Replacements in an antibody Fv against a Mucorales protein

The target was the cAMP-dependent protein kinase catalytic subunit from Mucorales, possibly a single domain of it.

Target sequence: MSSNYIVTFKKDTPDHVIEEEVKKVEQSGCTIKHRYNAAIKGFSVEVPDEHVSTLSFKGEHVNGVEADGEVTTQGKALLQ

Starting Fv, numbered sequentially along each chain: VH: QVQLQESGPGLVKPSQTLSLTCSFSGFSVNSNLFFLGWIRQPSGKGLEWLAYITLYDDENYNPSLKSRLTISKDTSKNQVSLKITSVTAADTAVYFCARSKHFHKFYWGQGTLVTVSS VL: DIQMTQSTSSLSASVGDRVTITCRASQRVGDALAWYQQKPGKAVKLLIYYASELQSGVPSRFSGSGSGTDYTLTISSLQQEDFATYFCQQVYSDPFTFGQGTKLEIK

Here is the predicted structure of the unmutated complex.
Amino acid sequence: MSSNYIVTFKKDTPDHVIEEEVKKVEQSGCTIKHRYNAAIKGFSVEVPDEHVSTLSFKGEHVNGVEADGEVTTQGKALLQ
Amino acid sequence: QVQLQESGPGLVKPSQTLSLTCSFSGFSVNSNLFFLGWIRQPSGKGLEWLAYITLYDDENYNPSLKSRLTISKDTSKNQVSLKITSVTAADTAVYFCARSKHFHKFYWGQGTLVTVSS
Amino acid sequence: DIQMTQSTSSLSASVGDRVTITCRASQRVGDALAWYQQKPGKAVKLLIYYASELQSGVPSRFSGSGSGTDYTLTISSLQQEDFATYFCQQVYSDPFTFGQGTKLEIK
């Protein structure tokens, strides 16, 4: 089972910081679905339940994490 | 269900300021991904994006019009407003309010016609 | 500004026809492309987002394709209710811009 999220960054976040987060997320076995590069910067990501415990979207540059559709019970932990 | 309702003056004289309000209901502003904005369509012509405002109060304006546009929001009234100064007949159009919860999915109001005429 | 061009302003077609509407961007917009349907007196309706994703509640006869600069909206078997004006929109960069629209009329 997987859940989808949109992770956004503060508007002044350097691009290399966002790219580092993308790499970290992909290395954790998650799939980047879309990149956002205009009004808001960030990405959408699919996270399998088995990878939820290894992830955190709490970096200083992160603006928010929101559900993109239905979220599993385990997946709710990432919405904080 | 999210509702968007445009309100405008209907008729405005040239050189005056056009003021538009979009009232929204049926959604909580608990998402930091919302954009609220304005699009217009002159009769028989194409669509033109005017401005948007984010929940972080970032304002973005169409560069060709930005000197005449002001967008603002009043969260206590659930409203987003647009002002266009120094209007001419070229500003006659149907004005739409729009919002987006997913950066690439926009939902539009029904539109309100504004005519600029003497 | 990214210019979106719909080279055909009007198409005539019959119920049951396969219809293709094209949209060209002046520079690459990736999957940041949407398609809308507009009928007089009705709200503008989102059909396709992310270039190819079908919006919930939109009939499966609608599909979108394309990447880079060339995009198409396809209606596989035209229905009476599909006679409308269709536009594309890029949401790749500010200001978001629209194609001029393609009016689909009954032959």
């Amino acid at each position: 089972m997987s859940s989808n999220y949109i992770v956004t960054f503060k508007k002044d976040t350097p691009d290399h910081v966002i790219e580092e987060e993308v790499k970290k997320v992909e290395q954790s076995g998650c799939t980047i679905k879309h990149r956002y590069n205009a009004a808001i910067k960030g990405f959408s990501v699919e996270v399998p339940d088995e990878h939820v415990s290894t992830l955190s979207f709490k970096g200083e540059h992160v603006n928010g994490v929101e559900a993109d559709g239905e979220v599993t019970t385990q997946g709710k932990a990432l919405l904080q | 269900q999210v509702q968007l309702q445009e309100s405008g003056p209907g008729l405005v004289k040239p050189s005056q300021t056009l003021s538009l309000t979009c009232s929204f209901s049926g959604f909580s502003v608990n998402s930091n991904l919302f954009f609220l904005g304005w699009i217009r369509q002159p009769s028989g012509k194409g669509l033109e994006w005017l401005a948007y405002i984010t929940l972080y109060d970032d304002e973005n304006y169409n560069p060709s019009l930005k000197s005449r546009l002001t967008i603002s929001k009043d969260t206590s009234k659930n409203q987003v407003s647009l002002k266009i100064t120094s209007v001419t007949a070229a500003d006659t159009a149907v004005y739409f309010c729009a919002r987006s919860k997913h950066f690439h999915k926009f939902y539009w109001g029904q539109g309100t016609l504004v005519t600029v005429s003497s | 500004d990214i210019q979106m061009t719909q080279s055909t302003s009007s198409l005539s077609a019959s119920v049951g026809d396969r219809v293709t509407i094209t949209c060209r961007a002046s520079q690459r917009v990736g999957d940041a492309l949407a398609w809308y349907q507009q009928k007089p007196g009705k709200a503008v309706k989102l059909l396709i987002y992310y270039a190819s994703e079908l919006q919930s509640g939109v009939p499966s006869r609608f599909s979108g394709s394309g990447s880079g600069t060339d995009y198409t909206l396809t209606i596989s078997s035209l229905q009476q209710e599909d006679f409308a004006t269709y536009f594309c929109q890029q949401v790749y960069s500010d200001p978001f811009t629209f194609g001029q629209g393609t009016k689909l009329e009954i032959k």

All structures and outcomes described here were predicted by a model, and none was measured experimentally.

The first mutant, VL D94R, behaved as a compromised binder in the prediction. The aspartate in CDR-L3 had only grazed target loop residues A38 and A39. The arginine mutant could not be placed reliably, so no contacts explained the cost of this longer, oppositely charged side chain. The starting Fv remained the current lead.

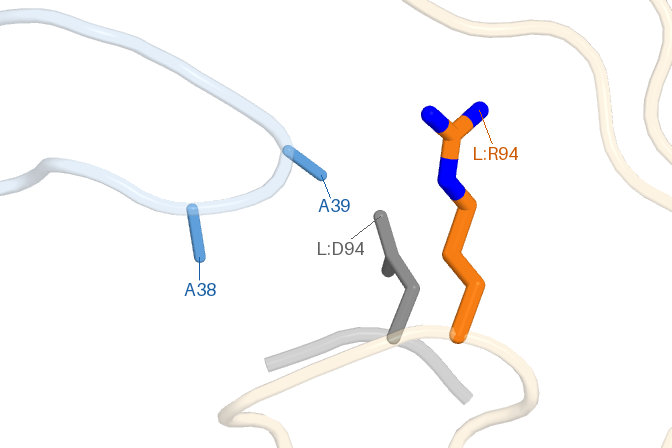
VL D94R beside target A38 and A39, with the old side chain gray, the new one orange and target residues blue. Here and below, any dashes link polar atoms that lie close in one sampled model; some don't hold up in repeat predictions, and the text doesn't count them.

VH Y56H + VL Y50Q left the Fv a weaker predicted binder and was dropped. VH Y56 in CDR-H2 had rested against target N63 and hydrogen-bonded to it, while VL Y50 in CDR-L2 had lain against target H34 and Y36, with a hydrogen bond to the latter. The new pose was uncertain, and neither replacement could be blamed separately.

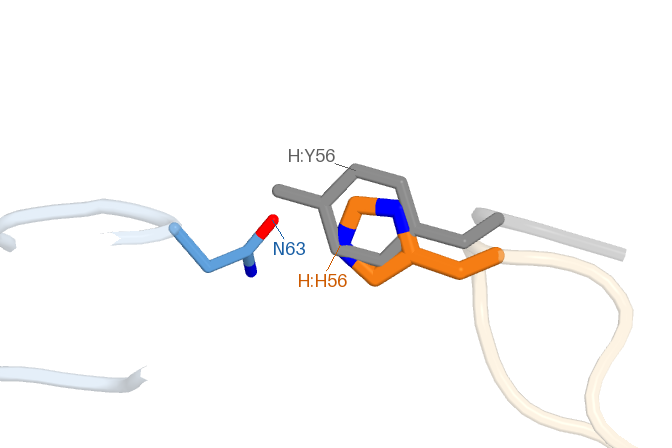
VH Y56H beside target N63.

When VH F35Y+F103P was introduced, the modelled complex was tighter. In CDR-H1, VH Y35 kept the contact with target I40 but gave up A39. In CDR-H3, the compact VH P103 retained target I6 and Y36 but released T8 and I40. The pose shifted: VH F34 moved onto target I6 and I40, and VH Y56 hydrogen-bonded to the backbone of target F9, while VH N32 lost its bond to target E66 and VH L33 left target I6 and E66. The new seating may have covered the hydrophobic patch better. The pair was carried forward as the current lead.

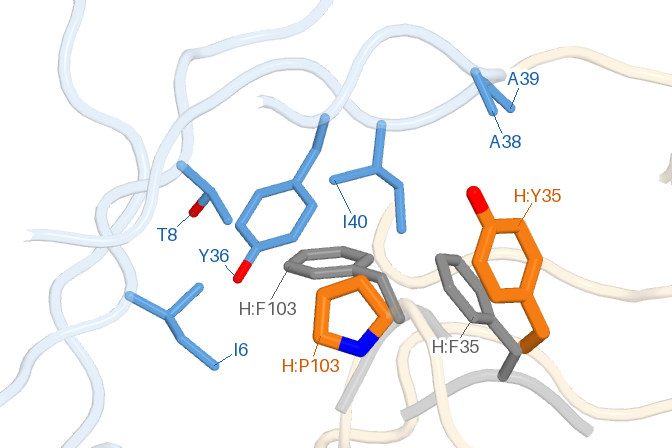
VH F35Y+F103P with target I6, T8, Y36, A38, A39 and I40.

Mutant VL D31Y was predicted to be a poorer binder than the current lead and was set aside. The CDR-L1 aspartate had hydrogen-bonded to target H34, whereas tyrosine found no lasting partner. A short carboxylate probably suited the histidine better than a bulky ring did.

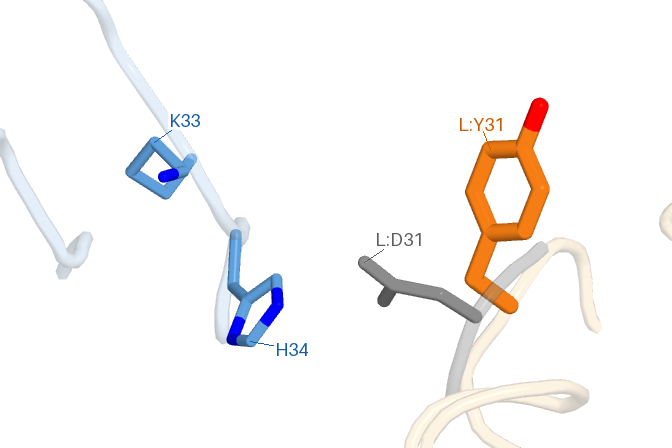
VL D31Y near target K33 and H34.

VL Y92W made the Fv a stronger predicted binder. The CDR-L3 tyrosine had only brushed target N37 and A38. Tryptophan lay across target R35, Y36 and N37, and its backbone hydrogen-bonded to that of target A38. VH Y56 traded its bond to target F9 for contact with target T8, and VH D58 lost its salt bridge to target K11. The broader reach of the indole apparently outweighed these losses, and this mutant became the current lead.

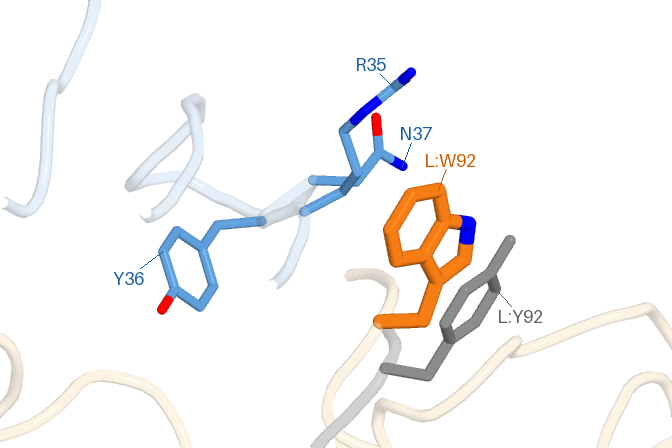
VL Y92W alongside target R35, Y36 and N37.

With VH Y52R introduced, the computed complex was weaker. The CDR-H2 tyrosine had leaned on target A39 and hydrogen-bonded to its backbone, but arginine scarcely reached it. Although VH Y56 gained a bond to target N63, it left target T8, VH F34 left target E66, and VL D94 lost a bond to the target A39 backbone. The long, charged side chain may have unsettled its neighbours. It was not kept.

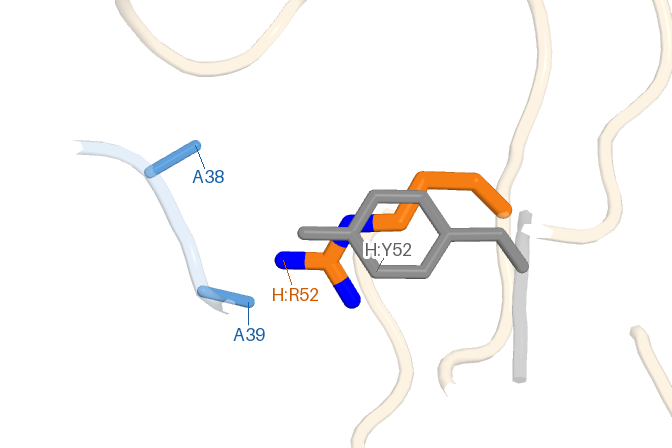
VH Y52R beside target A38 and A39.

Mutant VH Y35V + VL W92E behaved as a severely compromised binder in the model and was discarded. VH Y35 had touched target I40 and hydrogen-bonded to its backbone, while valine merely skimmed target A39. Glutamate at VL 92 lost the tryptophan's cover of target R35 to N37 and the backbone bond to target A38. Removing both rings probably left this loop poorly held, and the returning salt bridge from VH D58 to target K11 did not compensate.

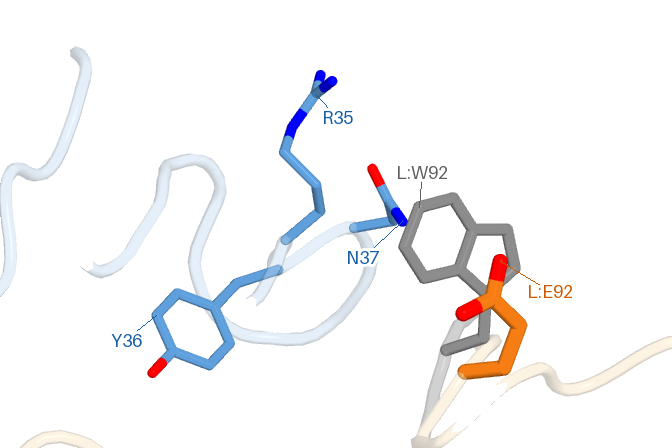
VL W92E alongside target R35, Y36 and N37.

VH Y52T+H102K left the Fv a stronger binder by prediction. In CDR-H3, VH H102 had made only glancing contact with target I6, Y36 and D68, whereas lysine formed a salt bridge with D68. VH T52 gave up the tyrosine's hold on target A39, and VH P103 exchanged target I6 for I40. The charge pair was a plausible source of the gain, although neither replacement was tested alone. Both entered the current lead.

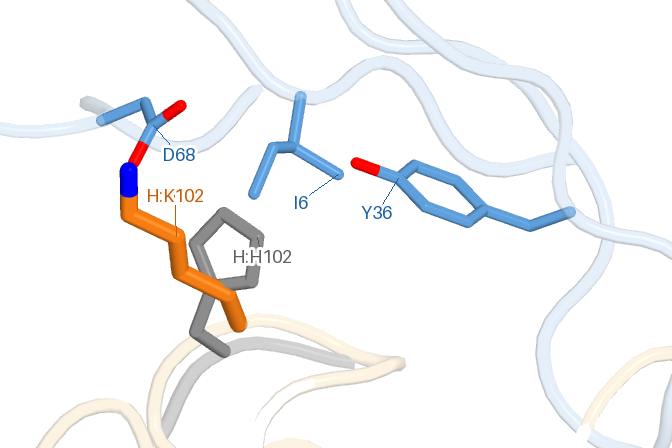
VH H102K with target I6, Y36 and D68.

When VH Y35R + VL D31K was introduced, the predicted complex was much weaker. Arginine lost the tyrosine's hydrogen bonds to the target A39 and I40 backbone and hardly met the loop. Lysine, like the earlier tyrosine at VL 31, failed to keep the bond to target H34. The Fv shifted, with VH F34 leaving target I6, I40 and E66, VH L33 settling on target I6 and E66, and VH D58 pairing with target K11. The lost hydrogen bonds may have helped set the binding orientation. The current lead was retained.

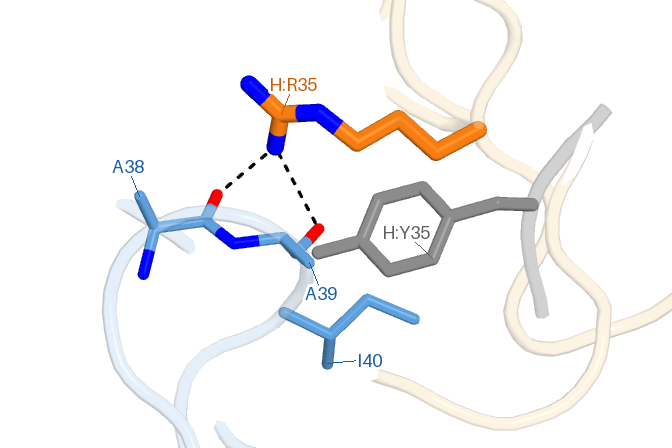
VH Y35R beside target A38, A39 and I40.

Mutant VL F96L was modelled as roughly equivalent to the current lead and was not adopted. The smaller CDR-L3 side chain lost most of the contact with target A38. Meanwhile VH N60 reached target A39, and VH P103 left target I40. The phenylalanine ring therefore seemed dispensable.

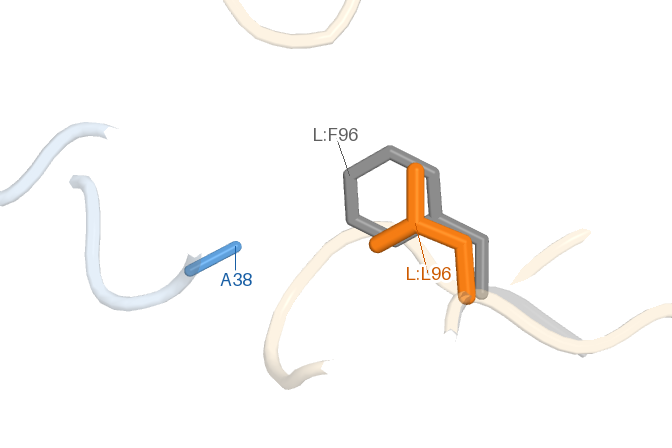
VL F96L next to target A38.

VL Y50T left the Fv an about equally good predicted binder. Threonine still touched target H34 but neither rested on target Y36 nor hydrogen-bonded to it. Those interactions appeared to add little, perhaps because CDR-H3 and VL W92 also engaged that ring. The current lead kept its tyrosine.

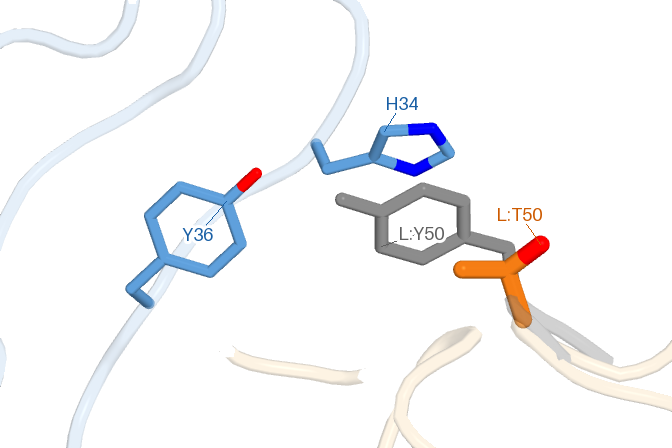
VL Y50T with target H34 and Y36.

With VH Y56N in place, the computed complex was essentially no different in strength. Tyrosine had hydrogen-bonded to target T8 and contacted target T8, I40 and N63, whereas asparagine only hydrogen-bonded to N63. VH F34 left target I40, and VH D58 regained its salt bridge to target K11. Polar gains may have balanced the lost packing, and the current lead stood.

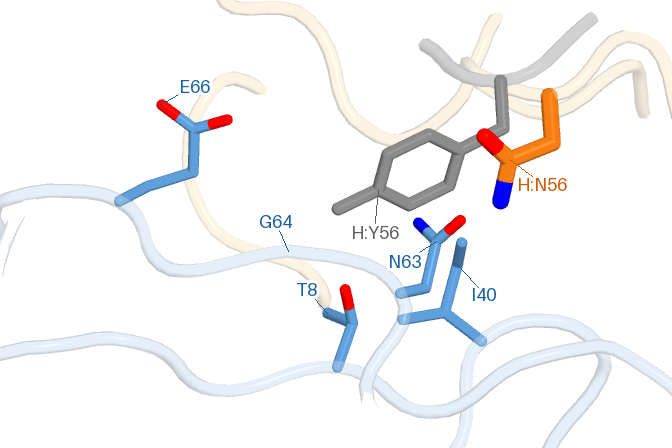
VH Y56N among target T8, I40, N63, G64 and E66.

Mutant VL W92V+D94L behaved as an impaired binder in the prediction and was dropped. Valine only grazed target N37 and A38, losing the tryptophan's packing and backbone bond. Leucine touched target A38 and A39 but lacked the aspartate's bond to the A39 backbone, and VH P103 left target I40. The result fitted a preference for a large ring at VL 92, though either replacement could have contributed.

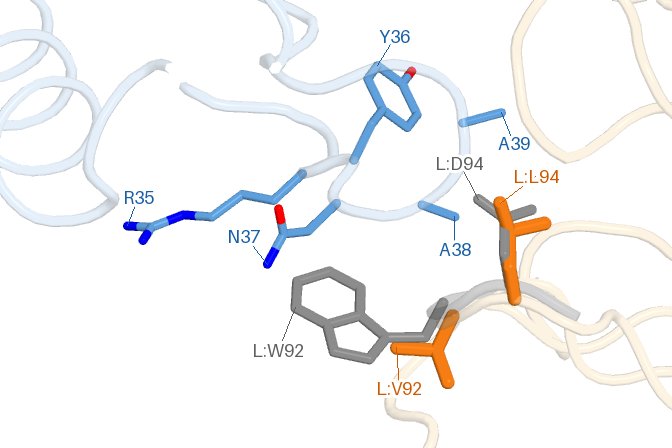
VL W92V+D94L along target R35, Y36, N37, A38 and A39.

VH N32H+F34W left predicted binding about as good as before. In CDR-H1, histidine turned a marginal contact with target E66 into packing and a hydrogen bond, and tryptophan covered target I6, T8, I40 and E66 just as phenylalanine had. VH L55 also reached target E66, and VH P103 moved from target I40 to I6. The contacts did not explain why these additions brought no gain. Neither replacement was kept.

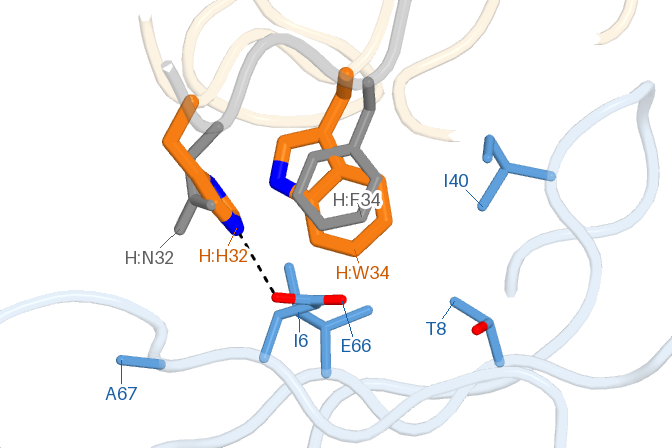
VH N32H+F34W with target I6, T8, I40, E66 and A67.

When VH P103Y + VL Y50T was introduced, the modelled complex was far weaker. Proline had sat against target Y36 and I40, but tyrosine instead met target H34 and D68, hydrogen-bonding to D68. VL T50 again touched only target H34. VH F34 left target E66 and VH Y56 left target T8, and new contacts with target A38, N63 and K11 did not rescue the mutant. Because VL Y50T alone had been tolerated, the loss pointed to VH P103Y, by itself or in combination, since both replacements withdrew contact from target Y36. The pair was discarded.

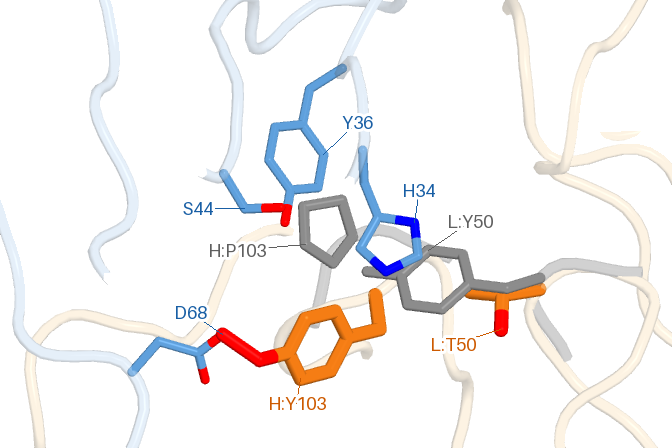
VH P103Y + VL Y50T with target H34, Y36, S44 and D68, the old binder laid onto the new pose.

The best design overall carried VH F35Y+Y52T+H102K+F103P and VL Y92W. It was predicted to bind far better than the starting Fv, with a confidently modelled interface.

Final Fv: VH: QVQLQESGPGLVKPSQTLSLTCSFSGFSVNSNLFYLGWIRQPSGKGLEWLATITLYDDENYNPSLKSRLTISKDTSKNQVSLKITSVTAADTAVYFCARSKKPHKFYWGQGTLVTVSS VL: DIQMTQSTSSLSASVGDRVTITCRASQRVGDALAWYQQKPGKAVKLLIYYASELQSGVPSRFSGSGSGTDYTLTISSLQQEDFATYFCQQVWSDPFTFGQGTKLEIK

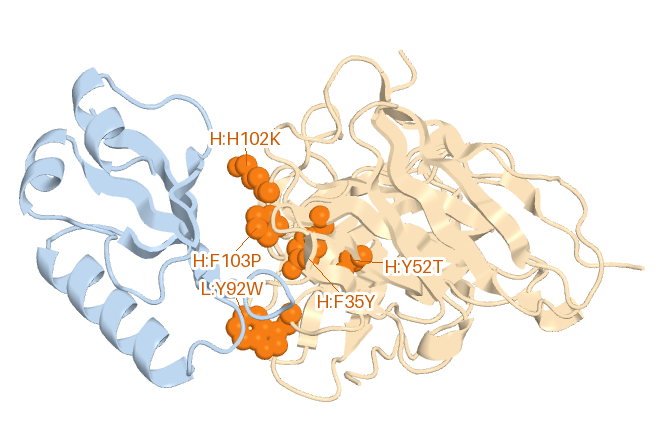
The final complex, with the target pale blue, the binder pale orange and side chains that differ from the start as orange spheres.

The predictions favored a binder that held the target stretch from R35 to I40 with aromatic rings and hydrogen bonds to its backbone, through tryptophan at VL 92, tyrosine at VH 35 and aspartate at VL 94. They also favored an aromatic at VH 34 over target I6, T8 and I40, and a compact proline at VH 103 against target Y36. The preferred polar partners were aspartate at VL 31 for target H34 and lysine at VH 102 for target D68. Among the retained replacements, only VL Y92W showed its benefit alone.

VL 50, VL 96 and VH 56 each tolerated a smaller side chain, and extra contact with target E66 brought no predicted gain. The predictions disfavored arginine at VH 52 or VL 94, loss of the aspartate at VL 31, and the combinations that removed VH Y35 or VL W92 or put tyrosine at VH 103.